# Replacements in an antibody Fv against a GIY-YIG domain-containing protein

The target is a bacterial GIY-YIG domain-containing protein: MYVVYLRNPKGDGKAGYYVGMTGLAPVQRFKNHKQGIKAAGVVKRCGERLVPRLYAHLNPMPYAKALEMEVALADSLRKRGFTVYGGH

The starting Fv, numbered sequentially along each chain, is: VH: EVQLVESGGALVQPGRSLRLSCAASGFTFSDYAMHWVRQAPGKGLEWVSGISGDGSNTGYADSVKGRFTISRDNAKNSLYLQVNSLRAEDTALYYCVKGGDDSPYDWRLLAIFAYWGQGTLVTVSS VL: DIVMTQFPLSLPVTPGEPASISCRSSQSLGPSSAFIFLDWYLQKPGQSPQLLIYLNSNRYSGVPDRFSGSGSGTDFTLKISRVEAEDVGVYYCMQSYTPPTFGQGTRLEIK

Structure prediction before any mutation:
Amino acid sequence: MYVVYLRNPKGDGKAGYYVGMTGLAPVQRFKNHKQGIKAAGVVKRCGERLVPRLYAHLNPMPYAKALEMEVALADSLRKRGFTVYGGH
Amino acid sequence: EVQLVESGGALVQPGRSLRLSCAASGFTFSDYAMHWVRQAPGKGLEWVSGISGDGSNTGYADSVKGRFTISRDNAKNSLYLQVNSLRAEDTALYYCVKGGDDSPYDWRLLAIFAYWGQGTLVTVSS
Amino acid sequence: DIVMTQFPLSLPVTPGEPASISCRSSQSLGPSSAFIFLDWYLQKPGQSPQLLIYLNSNRYSGVPDRFSGSGSGTDFTLKISRVEAEDVGVYYCMQSYTPPTFGQGTRLEIK
């Protein structure tokens, strides 16, 4: 599981966040996004950096747990009023 | 090493204004949200204001909203707090605070206060 | 604003013994127990505050492992397994789920 900070993804000057999961290291997955490899478009366009403080302490985890945590984090951030992509 | 040095605190009468400054070094200043936290003499801590790394997003405690303005100059590695219409209850030691090492530009996401200055004292007295 | 209430306000301890400090929030600090936006700070006499615990249970770099944080919902606890003389000071909890607010502080003293 990982989180990417997105600069101005809606064009309104406000930050956004992408919450995802991967079998790769988060750094490698982020690099793949920026290179267009199975990329989320918003991460390729607007992704600037990972936010390890939110997720590094939770990794590694089983796939089913990763899916649960991805959804939980995205929900938490949305309830705080943040713009969030991914994280179903 | 991270260093935060505040200045501009003074003894002033109610209704006056001051500009507090914080000189930052030892990190890429524009990559981090910055905050002001104050502590009245003998009292607890109170968050005052926060600003994103690029300066585009700011927040204020209700007690100072409309009177205080946070700003930054990333070319000078400096954080500012304009404190207007000062009241006796604004008397406090004002700390400059850097967010945690992994904080993004958004002050709201991770207000993790890992580095603090020594503070600058504002005294509002008639 | 979310009100943070600490208990006790004053905590005299004997060195080598455990200590426990409670913090209660007026609202939940997140919908998931895995993402609780609560920090603990220590202010030693004459010093600026220092970060101990972030996101409820994560020790900040350089913080001794005798410090631990836990809790969920609205109830949170900082534990010190064996108090040392250097642990004297005022402990603050802080929520950052909304614009930050601090508890009123718990003064830990050697008796």

All structures and changes in binding described here are a computational model's predictions, not measurements.

(1) Heavy-chain Y105F with light-chain P31K and Y60F scores far below the starting design, which remains the parent sequence. In the parent, Y105 rests on target Y5 and R7, P31 lies against target S76 and K79, and Y60 only grazes target R53. The variant cannot be placed reliably on the target, so its contacts do not reveal which replacement is responsible.

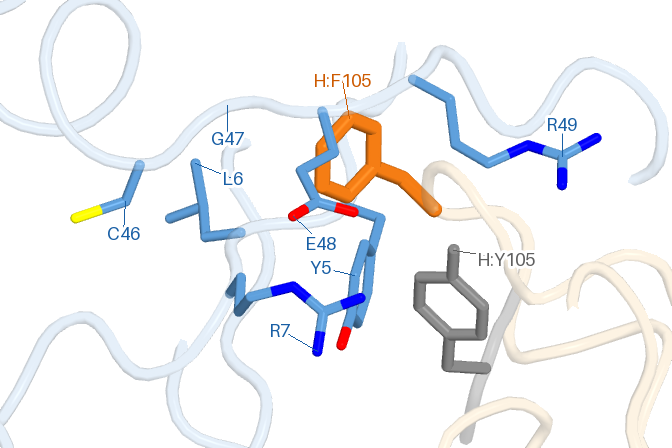
Heavy-chain Y105F is overlaid on the parent pose near target Y5, R7 and R49, with the old side chain gray, the new one orange and target residues blue. Dashes in these pictures mark polar contacts in a single prediction; the text counts only contacts that most of the models share.

(2) Light-chain S96R alone is predicted to be severely damaging. S96 makes a backbone hydrogen bond to target R80, whereas the variant has no dependable binding geometry. A long, positive side chain may crowd this site or repel the target arginine.

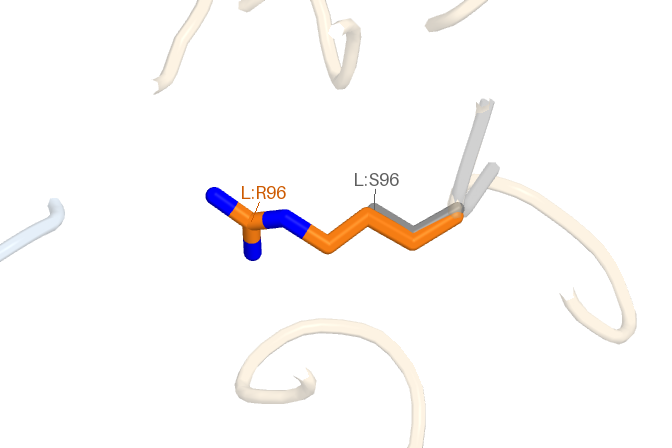
Light-chain S96R is overlaid on the parent pose, with no target residue near enough to draw.

(3) Heavy-chain L109A with light-chain L55R and Y60R has a strongly negative predicted effect. L109 nestles among target Y17, L54 and F82, while the two light-chain residues only skim the surface around target R53. Losing the leucine's hydrophobic bulk and adding positive charge near that arginine are both plausible causes, but no reliable complex is available to separate them.

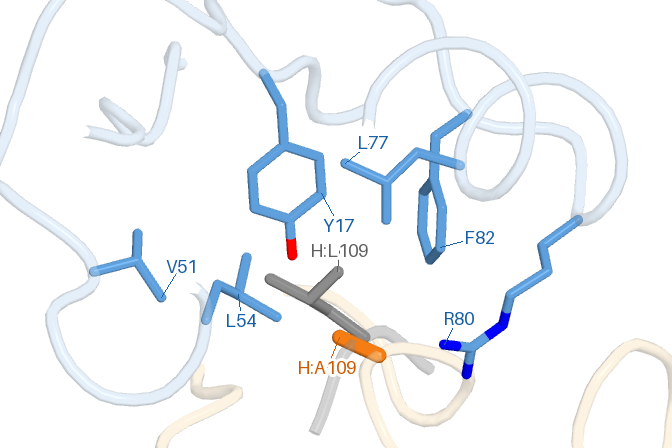
Heavy-chain L109A is shown with target Y17, L54, R80 and F82.

(4) Heavy-chain D102N and L109R with light-chain N58Q give a far inferior variant by the score. In the parent, D102 forms a salt bridge with target R53, and N58 contacts target H57. The variant's placement is uncertain, although a charged arginine seems poorly suited to the hydrophobic site that L109 fills.

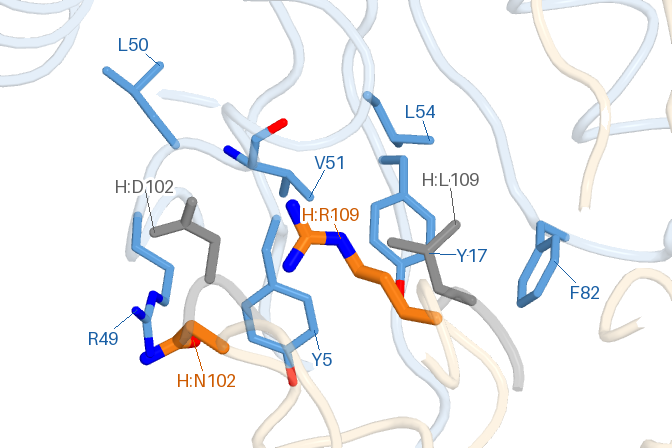
Heavy-chain L109R and D102N are overlaid on the parent pose near target Y17, R49, L54 and F82.

(5) Light-chain S32Y scores far below the parent sequence. The serine only brushes target A72, and the tyrosine variant yields no trustworthy complex. So marginal a contact does not explain the loss; perhaps the loop has no room for a large ring.

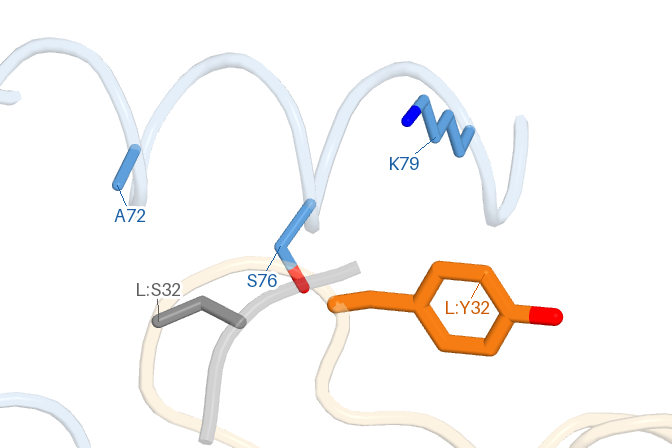
Light-chain S32Y is shown beside target A72, S76 and K79.

(6) Light-chain F37W is predicted to be highly advantageous. The phenylalanine contacts target L54 and R80. Tryptophan keeps both, reaches target L73 and L77, and hydrogen-bonds to target S76. The larger indole probably fills this leucine-rich helical surface more completely, and it offers a hydrogen-bond donor that phenylalanine lacks. This variant becomes the parent sequence.

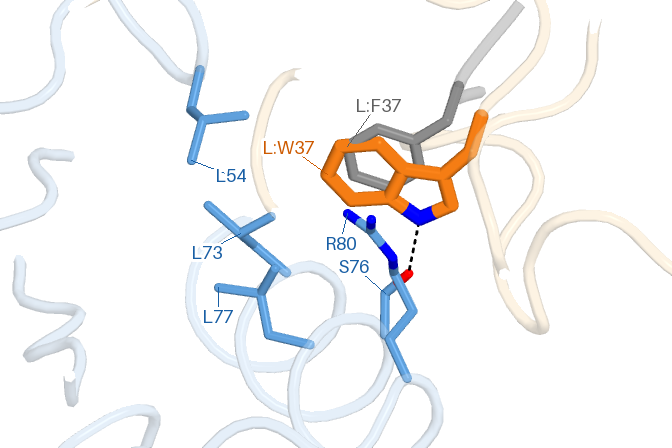
Light-chain F37W is shown among target L54, L73, S76, L77 and R80.

(7) Heavy-chain Y105D with light-chain P31S and Y54W scores above the parent sequence. In CDR-H3, D105 stays against target Y5 and exchanges the tyrosine's packing and hydrogen bond with target R7 for a salt bridge. Framework W54 gives up a hydrogen bond to target R53 but lies across both R53 and H57. S31 largely withdraws from the target helix that proline contacts. Charge pairing and broader aromatic coverage may both contribute, though neither is isolated. All three replacements are carried forward.

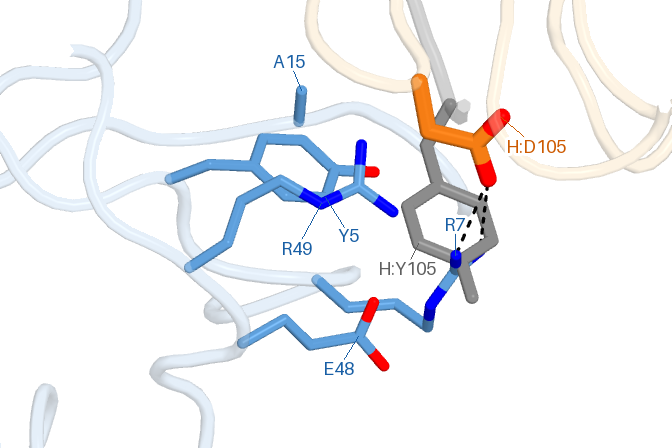
Heavy-chain Y105D is shown with target Y5, R7 and A15.

(8) For heavy-chain D105V with light-chain S96G and Y97A, the predicted effect is strongly negative. V105 contacts target Y5 and A15 but cannot keep the salt bridge to R7. G96 and A97 lose their backbone hydrogen bonds to target R80, and the tyrosine's packing there and its bond to the target K79 backbone also disappear. The damage may reflect weakening at both sites.

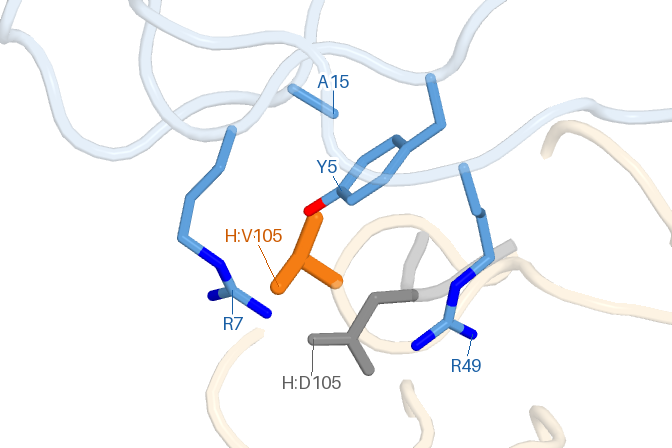
Heavy-chain D105V is shown with target Y5, R7, A15 and R49.

(9) Heavy-chain D101F, D105Y and L109F together are far inferior by the score. F101 rests on target R53, which the aspartate scarcely reaches, Y105 extends to target E48 and R49, and F109 adds target V51 and L77. However, the salt bridge to target R7 is lost, and heavy-chain D102 no longer packs against target P52 and R53. The extra aromatic contact apparently fails to compensate.

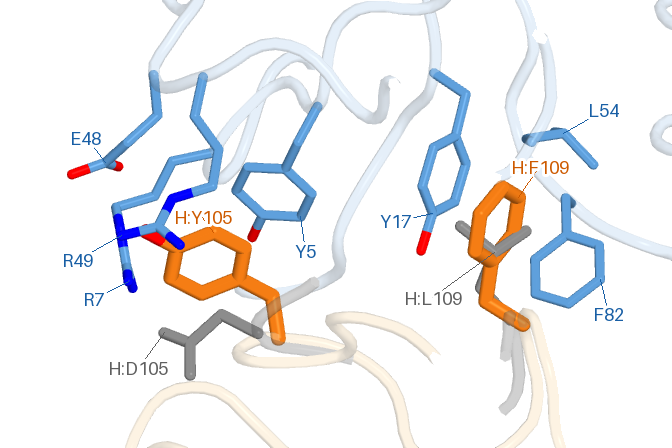
Heavy-chain L109F and D105Y are shown with target Y5, R7, Y17, L54 and F82.

(10) Heavy-chain D54H and D106E with light-chain Y97W are predicted to be tolerated, scoring about level with the parent sequence. H54 loses a salt bridge to target R7, and E106 trades a hydrogen bond to target Y17 for contact with F82. W97 lies along target K79 and R80, keeping the backbone bond to R80 but not the bond to K79. Gains and losses may cancel, and the parent is retained.

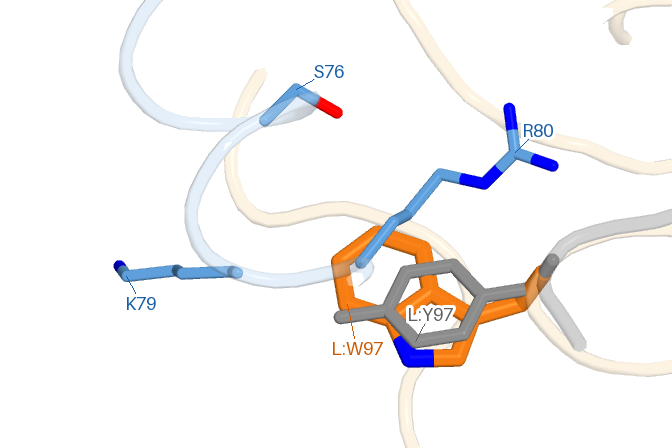
Light-chain Y97W is shown beside target S76, K79 and R80.

(11) Heavy-chain D102N and I112Y with light-chain Y97W have a positive predicted effect. N102 leaves target P52 and R53 for backbone-mediated hydrogen bonds with the target strand at R49 and L50. Y112 adds a hydrogen bond to the existing packing on target R53, and W97 again covers target K79 and R80. Nearby, heavy-chain S103 gains contact with target Y5 and Y17. This rearranged polar network may underlie the gain, although no single replacement can be credited. All three enter the parent sequence.

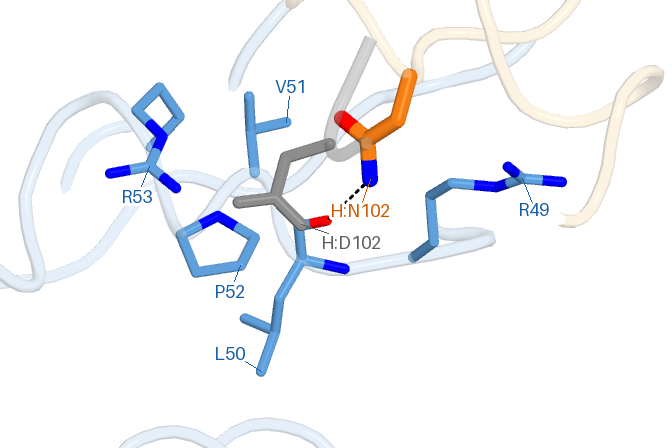
Heavy-chain D102N is shown with target R49, L50, P52 and R53.

(12) Heavy-chain R108K with light-chain S32G and F35A is predicted to be very damaging. F35 sits among target L58, M69, A72 and L73, whereas alanine hardly reaches the surface. K108 loses the arginine's contact with target F82, G32 makes no steady contact, and the binder shifts position. Emptying the hydrophobic site around F35 is a likely contributor.

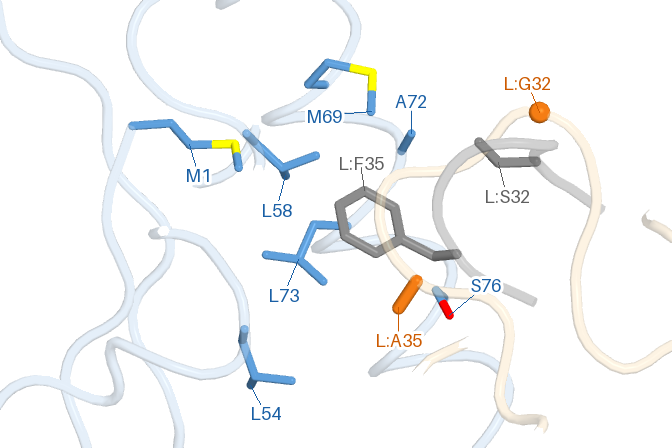
Light-chain F35A and S32G are shown with target L58, M69, A72 and L73.

(13) Light-chain F35L alone scores below the parent sequence. Leucine contacts target L54 and L73 but misses L58, M69 and A72. Light-chain W37 also loses target L73, and heavy-chain D105 loses its salt bridge. Hydrophobic character alone thus seems insufficient here without the reach and flat shape of the ring.

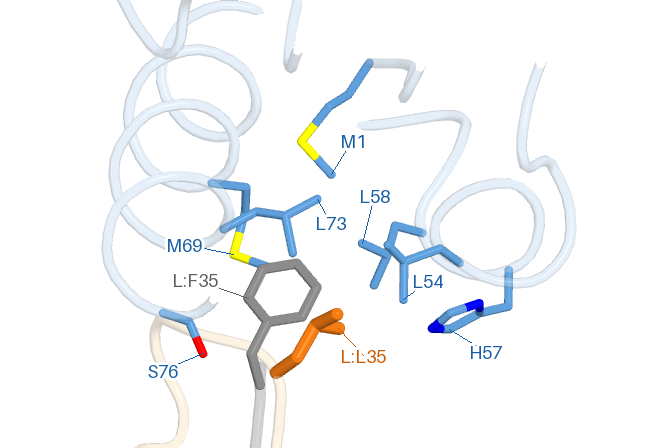
Light-chain F35L is shown with target L54, L58, M69 and L73.

(14) Heavy-chain N102D, D105Y and Y112I, which restore the starting residues, are inferior by the score. D102 contacts target P52 instead of bonding to R49 and L50, Y105 lacks the salt bridge to target R7, and I112 loses the hydrogen bond to target R53. Heavy-chain S103 also disengages from target Y5 and Y17. The result supports a collective role for these polar contacts.

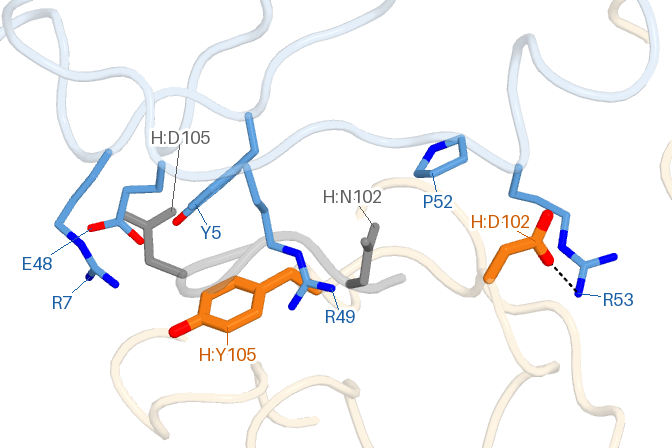
Heavy-chain D105Y and N102D are shown near target Y5, R7, R49 and P52, with the parent overlaid on the variant's pose.

(15) Heavy-chain L109Y and Y112D with light-chain W37E score far below the parent sequence. D112 and E37 form salt bridges with target R53 and R80, respectively. Yet E37 loses the tryptophan's contacts with target L54, L73, S76 and L77, and Y109 retains only target Y17. The new charge pairs apparently cannot substitute for the hydrophobic core.

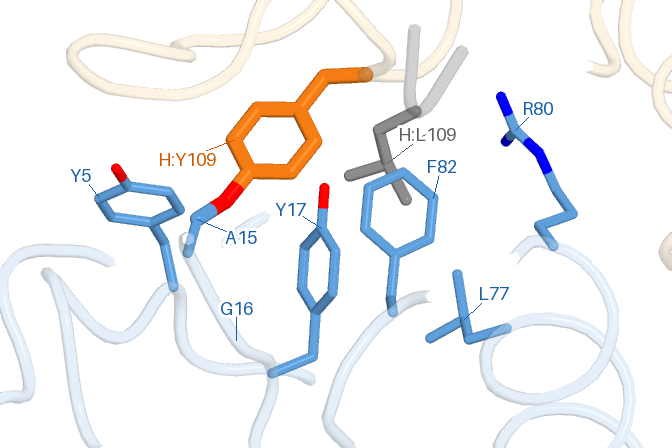
Heavy-chain L109Y is shown with target Y17, L77, R80 and F82.

The best design overall is variant 11, which scores far above the start and has a confidently predicted interface. It carries heavy-chain D102N, Y105D and I112Y and light-chain P31S, F37W, Y54W and Y97W: VH: EVQLVESGGALVQPGRSLRLSCAASGFTFSDYAMHWVRQAPGKGLEWVSGISGDGSNTGYADSVKGRFTISRDNAKNSLYLQVNSLRAEDTALYYCVKGGDNSPDDWRLLAYFAYWGQGTLVTVSS VL: DIVMTQFPLSLPVTPGEPASISCRSSQSLGSSSAFIWLDWYLQKPGQSPQLLIWLNSNRYSGVPDRFSGSGSGTDFTLKISRVEAEDVGVYYCMQSWTPPTFGQGTRLEIK

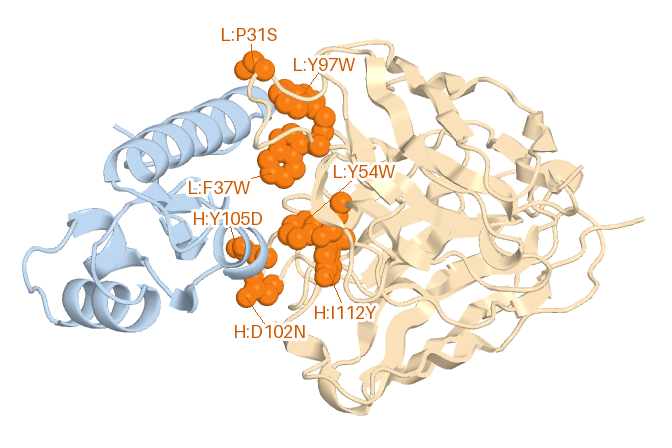
The final complex is shown with the target pale blue, the binder pale orange and the side chains that differ from the start as orange spheres.

Against this target, the predictions favor a closely fitted hydrophobic core. Tryptophan at light-chain 37, the only gain traced to a single replacement, covers target L54, L73 and L77 while bonding to S76. Phenylalanine at light-chain 35 spans target L58, M69, A72 and L73. Leucine at heavy-chain 109 suits the site lined by target Y17, L54 and F82, although its alternatives are tested only in combination.

Around that core, grouped replacements favor heavy-chain aspartate at 105 facing target R7, asparagine at 102 along the target strand, and tyrosine at 112 against target R53. On the light chain, they favor aromatic residues at 54 and 97, lying on target R53 and R80 respectively, with serine kept at 96.

The predictions disfavor shrinking light-chain F35, placing bulky residues at light-chain 32 or 96, and introducing charge into the core, even where a salt bridge results. Added aromatic bulk is likewise not expected to help when it costs the surrounding polar contacts.